The target is a YgiT-type zinc finger protein from Cytophagales, and the stretch modelled here may be one domain of it: MSTCSSGKRSYNNDAIAVEALIEAHVQFDYGKRSGPVAVYQCDECGQFHLTSRGSMNPKLEQYLRDGTMEKLRNASRWSAKWK
The starting binder is a 94-residue helical minibinder: GSSSDEDDEEAREFLATIVQQFVDAIAETGSDAELRIAERLAEILATNGVRSFLREAMKVLERLLERTDNPNVKRIVQAFLDFIDAILDEFEDD

Modelled complex:
């Protein structure tokens, strides 16, 4: 993870940033309010940031719509319990 | 104004739900010390404005991320940091 002059958290590529976006929703349920929704490439640092603005990332939207996110959340909670 | 006051209260209520989820998650997998840190975030939210909470929470979470050896705690803290980072512009400036 690299540092951006803006102070924002940065990811080296789109795929890693999307994974972080998905993980943010696995760990927290934002309901219909503002949570992270998308990834963008920063013009200043060339790396990728998360944002609560704009159109929802297609993979995130699909996971929320088709029940995959609920399954991931349940798996994450189950794993934490059995440690 | 009234609209601004309602927006601030709605934001605080929203953040309180996220903080409670964080506290619950750390209670399941973290140490007693890490749980106390998570509970401190709820206290900060209860006694500070939303912008002040977001800035202070980033500091607390960054320190926790650096110090914890528990990978489950790391994932949870990273997710919370990413959430705060994603929304911070909505609350910081103008």
């Amino acid at each position: 993870m690299s540092t951006c002059s803006s102070g924002k958290r940065s990811y080296n590529n789109d795929a890693i940033a999307v994974e972080a976006l998905i993980e943010a929703h696995v760990q927290f349920d934002y309901g219909k309010r503002s949570g992270p929704v998308a990834v963008y490439q920063c013009d200043e640092c060339g790396q990728f940031h998360l944002t609560s603005r704009g159109s929802m990332n297609p993979k995130l939207e699909q996971y929320l719509r088709d029940g995959t996110m609920e399954k991931l959340r349940n798996a994450s909670r189950w794993s934490a319990k059995w440690k | 104004g009234s609209s601004s006051d309602e927006d601030d209260e709605e934001a605080r209520e929203f953040l309180a739900t996220i903080v409670q989820q964080f506290v619950d998650a750390i209670a399941e997998t973290g140490s007693d010390a890490e749980l106390r840190i998570a509970e401190r975030l709820a206290e900060i939210l209860a006694t500070n404005g939303v912008r002040s909470f977001l800035r202070e929470a980033m500091k607390v979470l960054e320190r926790l991320l650096e110090r914890t050896d528990n990978p489950n705690v790391k994932r949870i803290v990273q997710a919370f940091l990413d959430f705060i980072d994603a929304i911070l512009d909505e609350f910081e400036d103008d």

All structures and binding outcomes described here are computed predictions, not laboratory measurements.

In the starting model, helices 1 and 4 of the binder form most of the interface. On helix 1, Phe14 packs against target Tyr30 and Arg33, Ile18 against target Phe28 and Tyr30, and Phe22 against target Phe28, while the side chain of Gln21 hydrogen-bonds to the backbone of target Asp29. On helix 4, Ala79 and Phe80 lie against target Phe28, and Phe83 meets target Tyr30, Gly35 and Pro36. Acidic residues line the same helix: Asp82 forms a salt bridge with target Arg9, Asp85 forms one with target Lys8, and Glu90 hydrogen-bonds to target Ser52. Each mutant below is compared with the parent sequence, meaning the best design so far.

The first mutant combines Glu10 to Arg, Phe22 to Leu and Asp82 to His. In the parent sequence, the backbone of Glu10 hydrogen-bonds to target Arg33, Phe22 packs on target Phe28, and Asp82 pairs with target Arg9 and hydrogen-bonds to target Tyr11. The triple mutant is likely to bind the target less avidly than the parent sequence, which is retained. Leu22 still reaches Phe28 and His82 still hydrogen-bonds to Tyr11, but Arg10 now sits close to target Arg33, where like charges probably repel.

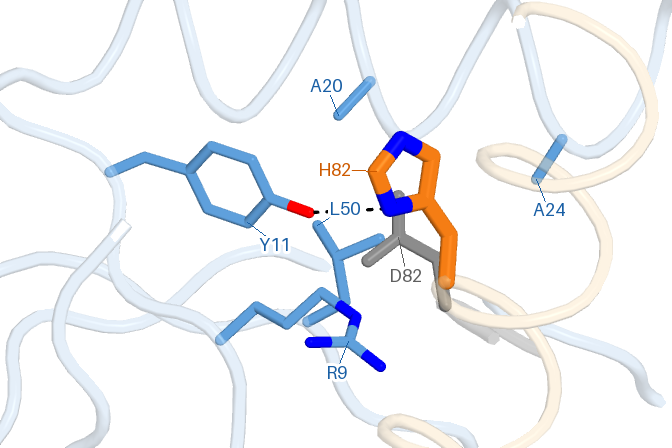
Close-up of Asp82 to His with target residues Arg9, Tyr11, Ala20, Ala24 and Leu50; the old side chain is gray, the new one orange and the target blue. Each close-up shows one of several predicted models, with close polar atoms joined by dashes; the text counts only contacts that most of the models share.

The next mutant carries Phe14 to His, Glu28 to Ala and Asp85 to Asn. Phe14 packs on target Tyr30 and Arg33, Glu28 lies at the edge of the site near target Ala80, and Asp85 contacts target Lys8 and Arg9. One would expect this mutant, compared with the parent sequence, to bind the target about as tightly; the parent sequence stays in place. His14 keeps its neighbors and gains a hydrogen bond to the backbone of target Ser34, while Asn85 loses the salt bridge with Lys8. These changes may offset one another.

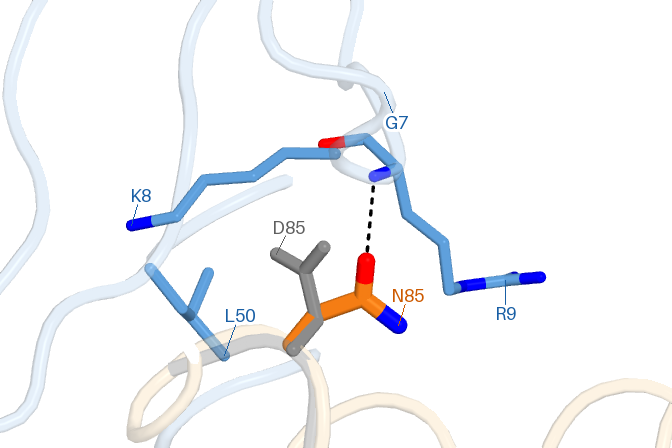
Close-up of Asp85 to Asn with target residues Gly7, Lys8, Arg9 and Leu50.

Ala79 to Ile and Asp82 to Leu come next, both on helix 4. Ala79 packs against target Ala24, Gln27 and Phe28, and Asp82 holds its salt bridge with target Arg9. If both substitutions are introduced into the binder, binding to the target is predicted to weaken greatly, so the parent sequence is unchanged. The model finds no credible placement for this mutant, and its new contacts cannot be read. Added bulk on a closely packed helix face is a plausible cause, but the two substitutions are not separated.

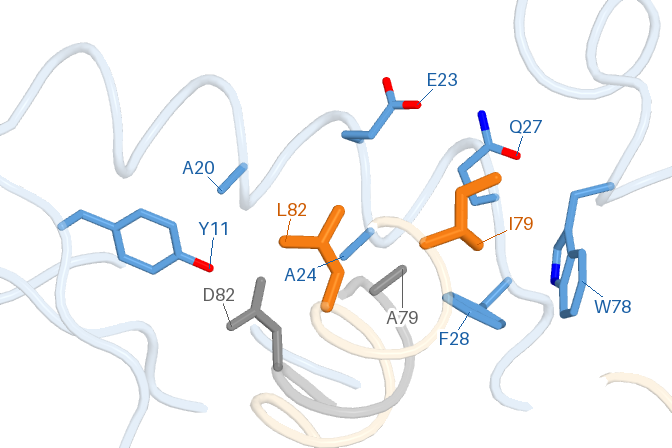
Close-up of Asp82 to Leu and Ala79 to Ile with target residues Tyr11, Ala20, Glu23, Ala24, Gln27, Phe28 and Trp78.

Another mutant joins Ser2 to Pro, in a loop with no steady target contact, to Phe14 to Tyr, at the helix 1 position that packs on target Tyr30 and Arg33. Ser2 to Pro with Phe14 to Tyr, against the target: favorable, by prediction. Both substitutions are carried forward into a new parent sequence. Tyr14 keeps the same two neighbors, as expected of another aromatic ring, and Pro2 still touches nothing on the target. The contacts therefore do not explain the gain, nor do they show which substitution brings it.

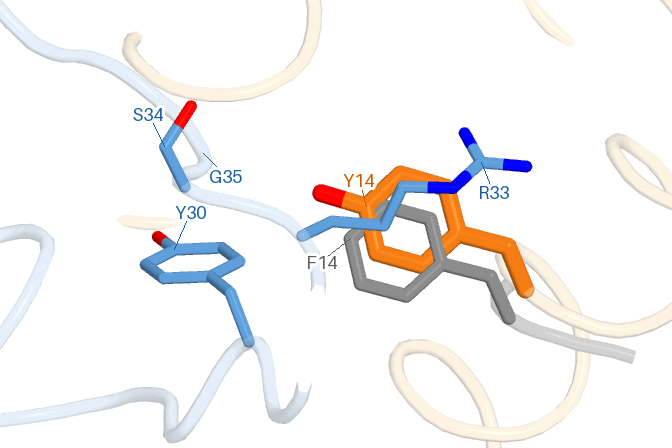
Close-up of Phe14 to Tyr with target residues Tyr30, Arg33, Ser34 and Gly35.

Three helix 4 substitutions follow: Ala79 to Pro, Asp82 to Asn and Glu90 to Val. In the parent sequence, Ala79 packs on target Gln27 and Phe28, Asp82 pairs with target Arg9, and Glu90 hydrogen-bonds to target Ser52. This mutant is likely to bind the target far less avidly than the parent sequence, which is kept. Again the model offers no trustworthy docked arrangement. Proline tends to disrupt a helix, which may be enough to disturb this face, though the other two substitutions could also contribute.

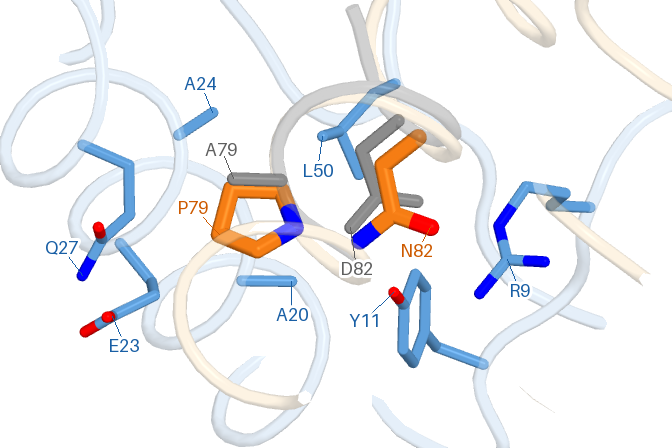
Close-up of Asp82 to Asn and Ala79 to Pro, with the variant laid onto the earlier design's pose and target residues Arg9, Tyr11, Ala20, Glu23, Ala24, Gln27 and Leu50 drawn.

The next mutant returns Tyr14 to Phe and adds Asp82 to Asn and Glu90 to Pro. Tyr14 packs on target Tyr30 and Arg33, Asp82 pairs with target Arg9, and Glu90 hydrogen-bonds to target Ser52. One would expect the mutant, compared with the parent sequence, to bind the target more weakly, and the parent sequence stands. Phe14 keeps both neighbors. Asn82 retains the hydrogen bond to target Tyr11 but not the salt bridge, and Pro90 has only slight contact with target Arg53. A proline within helix 4 is again a likely liability.

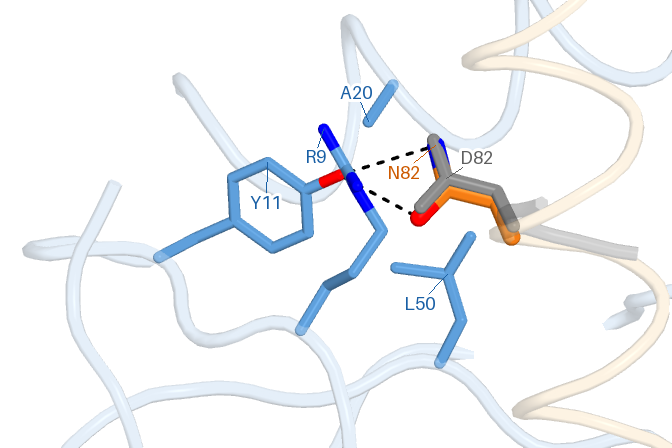
Close-up of Asp82 to Asn with target residues Arg9, Tyr11, Ala20 and Leu50.

Asn70 to Arg, Gln78 to Ile and Asp82 to Ala are then combined. Asn70 is a loop residue without steady target contact, Gln78 lies only loosely near target Arg9 and Tyr11, and Asp82 holds the salt bridge with Arg9. If these substitutions are introduced into the binder, binding to the target is predicted to improve, and all three enter the new parent sequence. Ile78 and Ala82 both pack on target Ala20, while binder Glu62 takes up a salt bridge with Arg9. Small nonpolar contacts at Ala20 may suit this spot, but the gain belongs to the set.

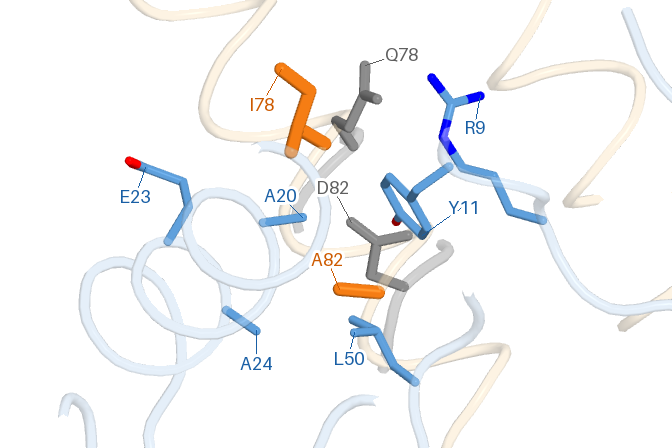
Close-up of Asp82 to Ala and Gln78 to Ile with target residues Arg9, Tyr11, Ala20, Glu23, Ala24 and Leu50.

Ile18 to Gln and Glu90 to Ala form the next mutant. Ile18 packs on target Phe28 and Tyr30, and Glu90 now forms a salt bridge with target Arg33. Ile18 to Gln with Glu90 to Ala, against the target: strongly unfavorable, by prediction. The parent sequence is retained. Gln18 hydrogen-bonds to the backbone of target Asp29 and still meets Tyr30, whereas Ala90 has little contact. Losing the acid opposite Arg33 probably costs something, though this pair does not isolate it.

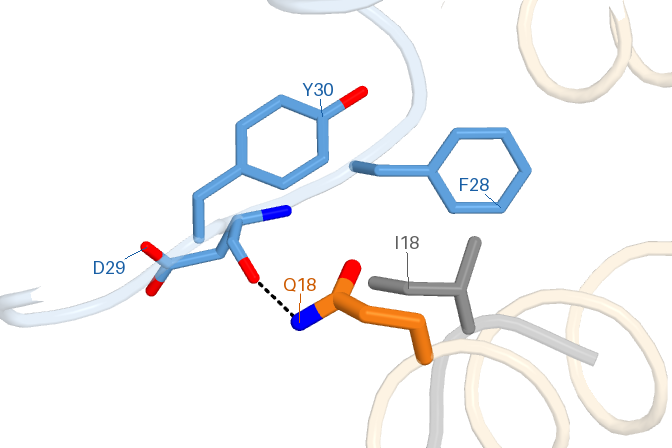
Close-up of Ile18 to Gln with target residues Phe28, Asp29 and Tyr30.

Asn72 to Gln, Ala79 to Asn and Glu90 to Tyr are tried together. Asn72 hydrogen-bonds to target Ser79, Ala79 packs on target Glu23, Gln27 and Phe28, and Glu90 pairs with target Arg33. This mutant is likely to bind the target far less avidly than the parent sequence, which remains. Gln72 loses the Ser79 hydrogen bonds and Tyr90 loses the salt bridge, while Asn79 still packs on its former neighbors. The loss of polar partners at positions 72 and 90 offers a reasonable explanation.

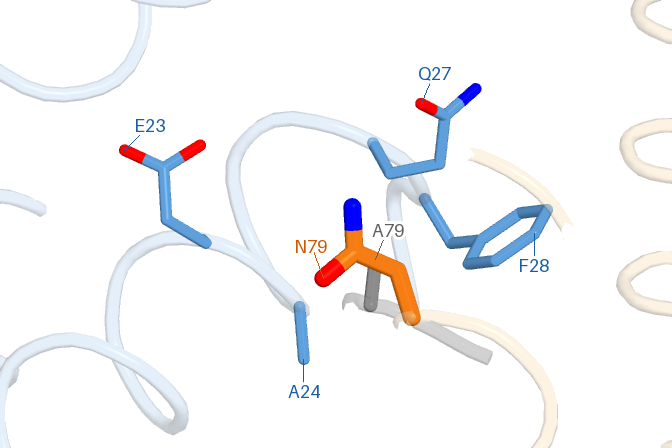
Close-up of Ala79 to Asn with target residues Glu23, Ala24, Gln27 and Phe28.

Ile87 to Glu and Asp93 to His affect two residues that have no steady contact with the target. One would expect the mutant, compared with the parent sequence, to bind the target about as tightly, so the parent sequence is unchanged. Glu87 still makes no steady contact, and His93 comes only marginally near target Arg53. Glu90 exchanges its salt bridge with target Arg33 for a hydrogen bond to target Ser52. The small effect fits the peripheral positions of both substitutions.

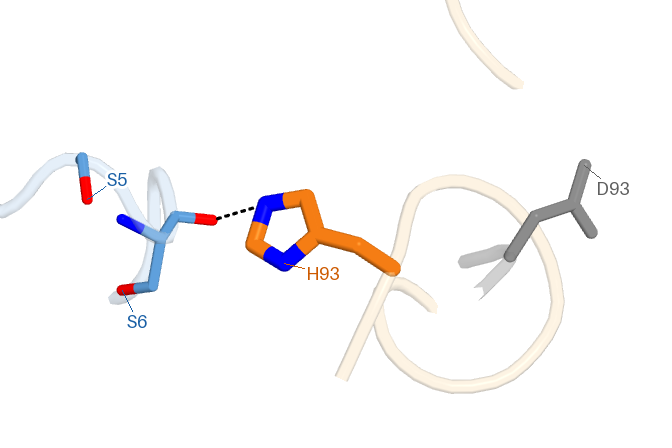
Close-up of Asp93 to His, with the old binder laid onto the new pose and target residues Ser5 and Ser6 drawn.

Ile18 to Gln returns, now with Val60 to Glu on helix 3. Ile18 packs on target Phe28 and Tyr30; Val60 has no steady target contact. If both substitutions are introduced, binding to the target is predicted to weaken greatly, and the parent sequence is kept. Gln18 hydrogen-bonds to the backbone of target Asp29 but gives up its packing, and Glu60 remains away from the target. These contacts do not clearly account for so large a loss.

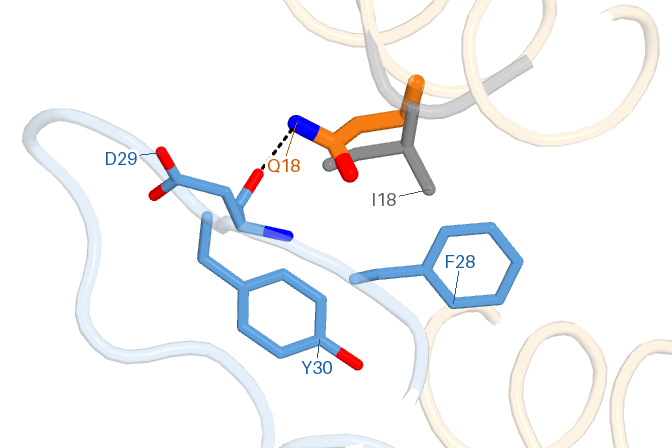
Close-up of Ile18 to Gln in the mutant with Val60 to Glu, showing target residues Phe28, Asp29 and Tyr30.

The next mutant unites Arg12 to Lys, Ile18 to Gln and Ala82 to Asp. Arg12 makes no steady target contact, Ile18 packs on target Phe28 and Tyr30, and Ala82 packs on target Ala20. Arg12 to Lys, Ile18 to Gln and Ala82 to Asp, against the target: unfavorable, by prediction. The parent sequence stays. Asp82 regains the salt bridge with target Arg9 and the hydrogen bond to target Tyr11, but Glu62 loses its own salt bridge with Arg9. The restored charge pair may therefore add little overall.

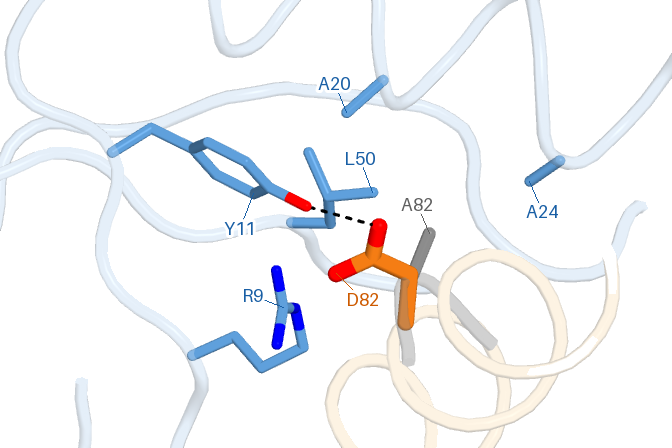
Close-up of Ala82 to Asp with target residues Arg9, Tyr11, Ala20, Ala24 and Leu50.

Ile18 to Gln is next paired with Ile87 to Glu. Ile18 has the same packing on target Phe28 and Tyr30, and Ile87 has no steady target contact. This mutant is likely to bind the target about as well as the parent sequence, which is retained. Gln18 hydrogen-bonds to the backbone of target Asp29 and keeps Tyr30, and Glu87 stays clear of the target. The new polar contact may compensate for lost packing on Phe28.

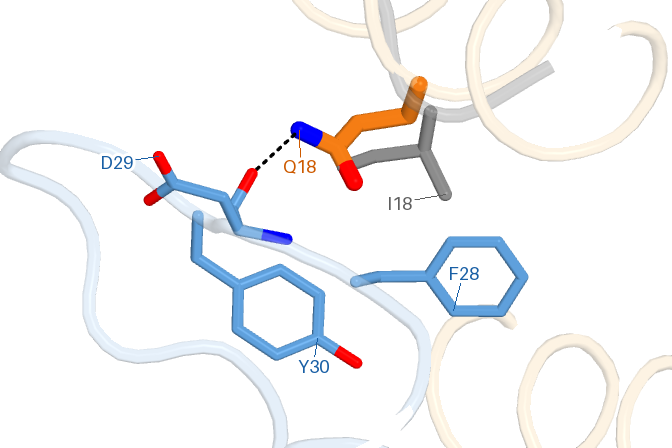
Close-up of Ile18 to Gln in the mutant with Ile87 to Glu, showing target residues Phe28, Asp29 and Tyr30.

Glu28 to Lys and Arg75 to Tyr follow. Glu28 packs on target Ala80 and hydrogen-bonds through its backbone to target Lys83, while Arg75 packs on target Glu23. One would expect the mutant, compared with the parent sequence, to bind the target about as tightly; nothing is carried forward. Lys28 keeps only faint contact with Ala80 and Lys83, and Tyr75 still packs on Glu23. The contacts at position 28 are probably not decisive.

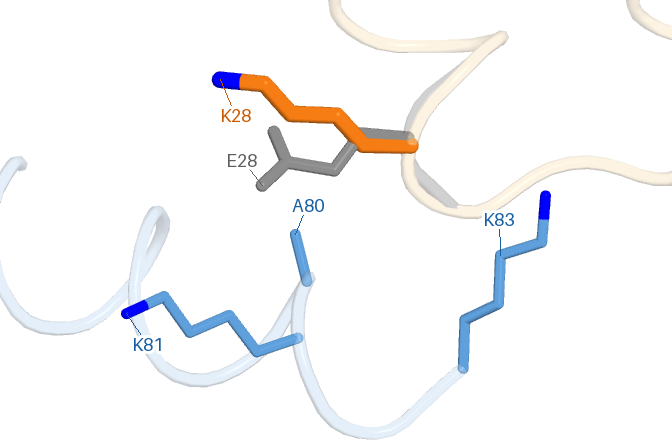
Close-up of Glu28 to Lys with target residues Ala80, Lys81 and Lys83.

Another mutant pairs Glu28 to Asp with Glu62 to Arg. Glu28 has the contacts just described; Glu62, on helix 3, packs on target Met1 and forms a salt bridge with target Arg9. If both substitutions are introduced, binding to the target is predicted to weaken, and the parent sequence is unchanged. Asp28 has slight contact with target Ala80, and Arg62 hydrogen-bonds to the backbone of target Gly7. Replacing an acid that pairs with Arg9 by another positive charge is a likely contributor.

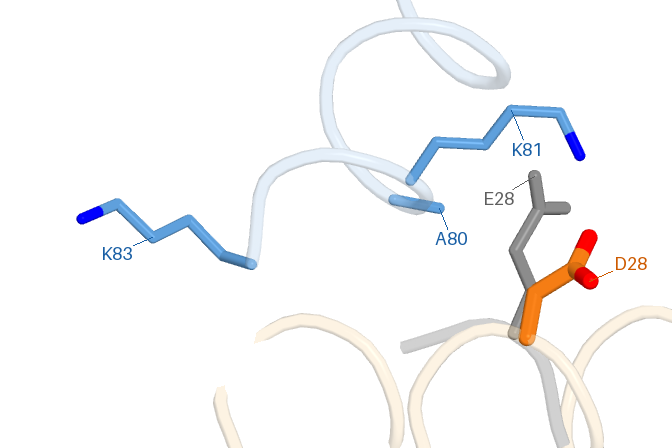
Close-up of Glu28 to Asp with target residues Ala80, Lys81 and Lys83.

Phe80 to Leu, Ala82 to Lys and Leu88 to Val all fall on helix 4. Phe80 packs on target Phe28, Ala82 on target Ala20, and Leu88 on target Lys8. The three substitutions, against the target: strongly unfavorable, by prediction. The parent sequence stands. Leu80 still reaches Phe28, Lys82 packs on target Ala20, Ala24 and Leu50, and Val88 has little contact with Lys8. A long, charged side chain among nonpolar target residues is one plausible problem, but the trio leaves the cause unresolved.

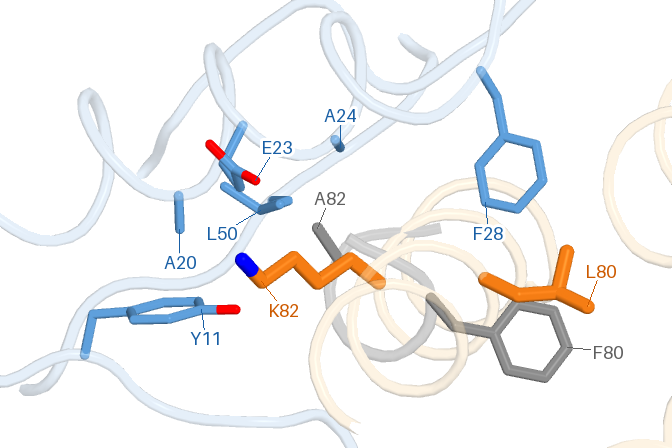
Close-up of Ala82 to Lys and Phe80 to Leu with target residues Tyr11, Ala20, Glu23, Ala24, Phe28 and Leu50.

Asp85 to Ser, Asp89 to Asn and Glu90 to Leu remove three acids from helix 4. The side chain of Asp85 hydrogen-bonds to the backbones of target Arg9 and Leu50, Asp89 forms a salt bridge with target Lys8 and hydrogen-bonds to target Thr51 and Ser52, and Glu90 pairs with target Arg33. This mutant is likely to bind the target less avidly than the parent sequence, which is kept. Ser85 still hydrogen-bonds to the Arg9 backbone and Asn89 to Ser52, but the salt bridges with Lys8 and Arg33 are gone. Losing negative charge beside a basic surface probably matters.

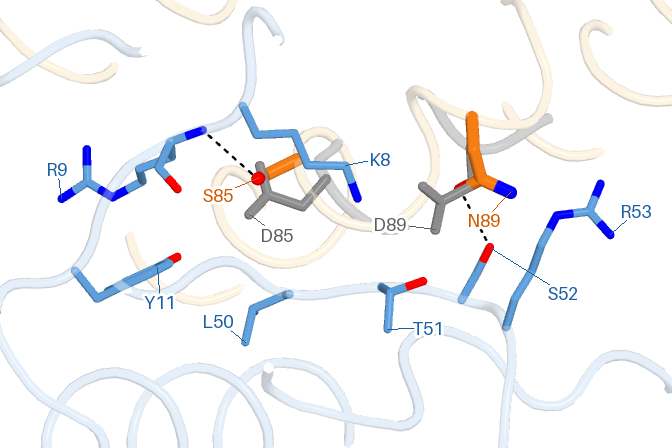
Close-up of Asp85 to Ser and Asp89 to Asn with target residues Lys8, Arg9, Tyr11, Leu50, Thr51, Ser52 and Arg53.

The best design is therefore the parent sequence carrying Ser2 to Pro, Phe14 to Tyr, Asn70 to Arg, Gln78 to Ile and Asp82 to Ala. It is predicted to bind far better than the starting design, with a confidently modelled interface: GPSSDEDDEEAREYLATIVQQFVDAIAETGSDAELRIAERLAEILATNGVRSFLREAMKVLERLLERTDRPNVKRIVIAFLAFIDAILDEFEDD

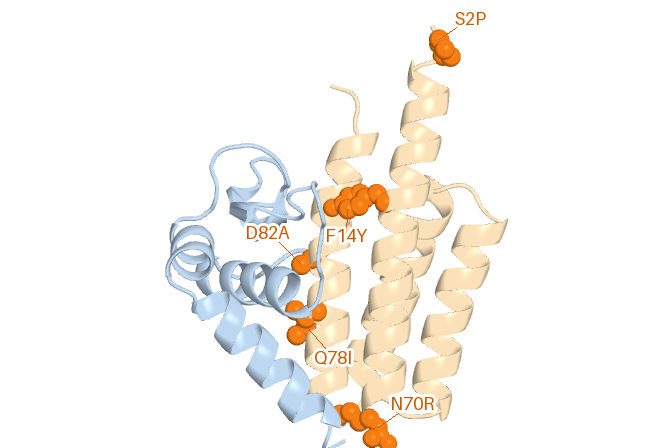
The whole final complex, with the target in pale blue, the binder in pale orange and the side chains that differ from the start shown as orange spheres.

The predictions favor a binder that offers this target an aromatic and nonpolar face bordered by acids. Position 14 suits an aromatic side chain against target Tyr30 and Arg33: Tyr is in the best design, and His is tolerated in combination. Phe22 and Phe80 supply packing on target Phe28, and both mutants that replace one of them with Leu do worse, though other substitutions accompany each. Position 18 is more flexible, since Gln is tolerated alongside Ile87 to Glu.

On helix 4, position 79 is best left as Ala; Ile, Pro and Asn all appear in much weaker mutants, never alone. Ala also serves at position 82, next to Ile78 and target Ala20, while His, Leu, Asn, Asp and Lys there all accompany losses. Acids are favored where they meet the target's basic residues: Glu62 near Arg9, Asp89 near Lys8 and Glu90 near Arg33. Every replacement of Glu90 accompanies a loss, but always with other substitutions. Asp85 is less clear, as Asn is tolerated in one combination and Ser appears in a weaker one. Position 28 accepts Ala or Lys in combination and seems less critical.

What the predictions advise against is proline within helix 4, added bulk at position 79, and positive charge facing target Arg9 or Arg33. Because most substitutions are tested in groups, these are preferences to test singly, not settled rules.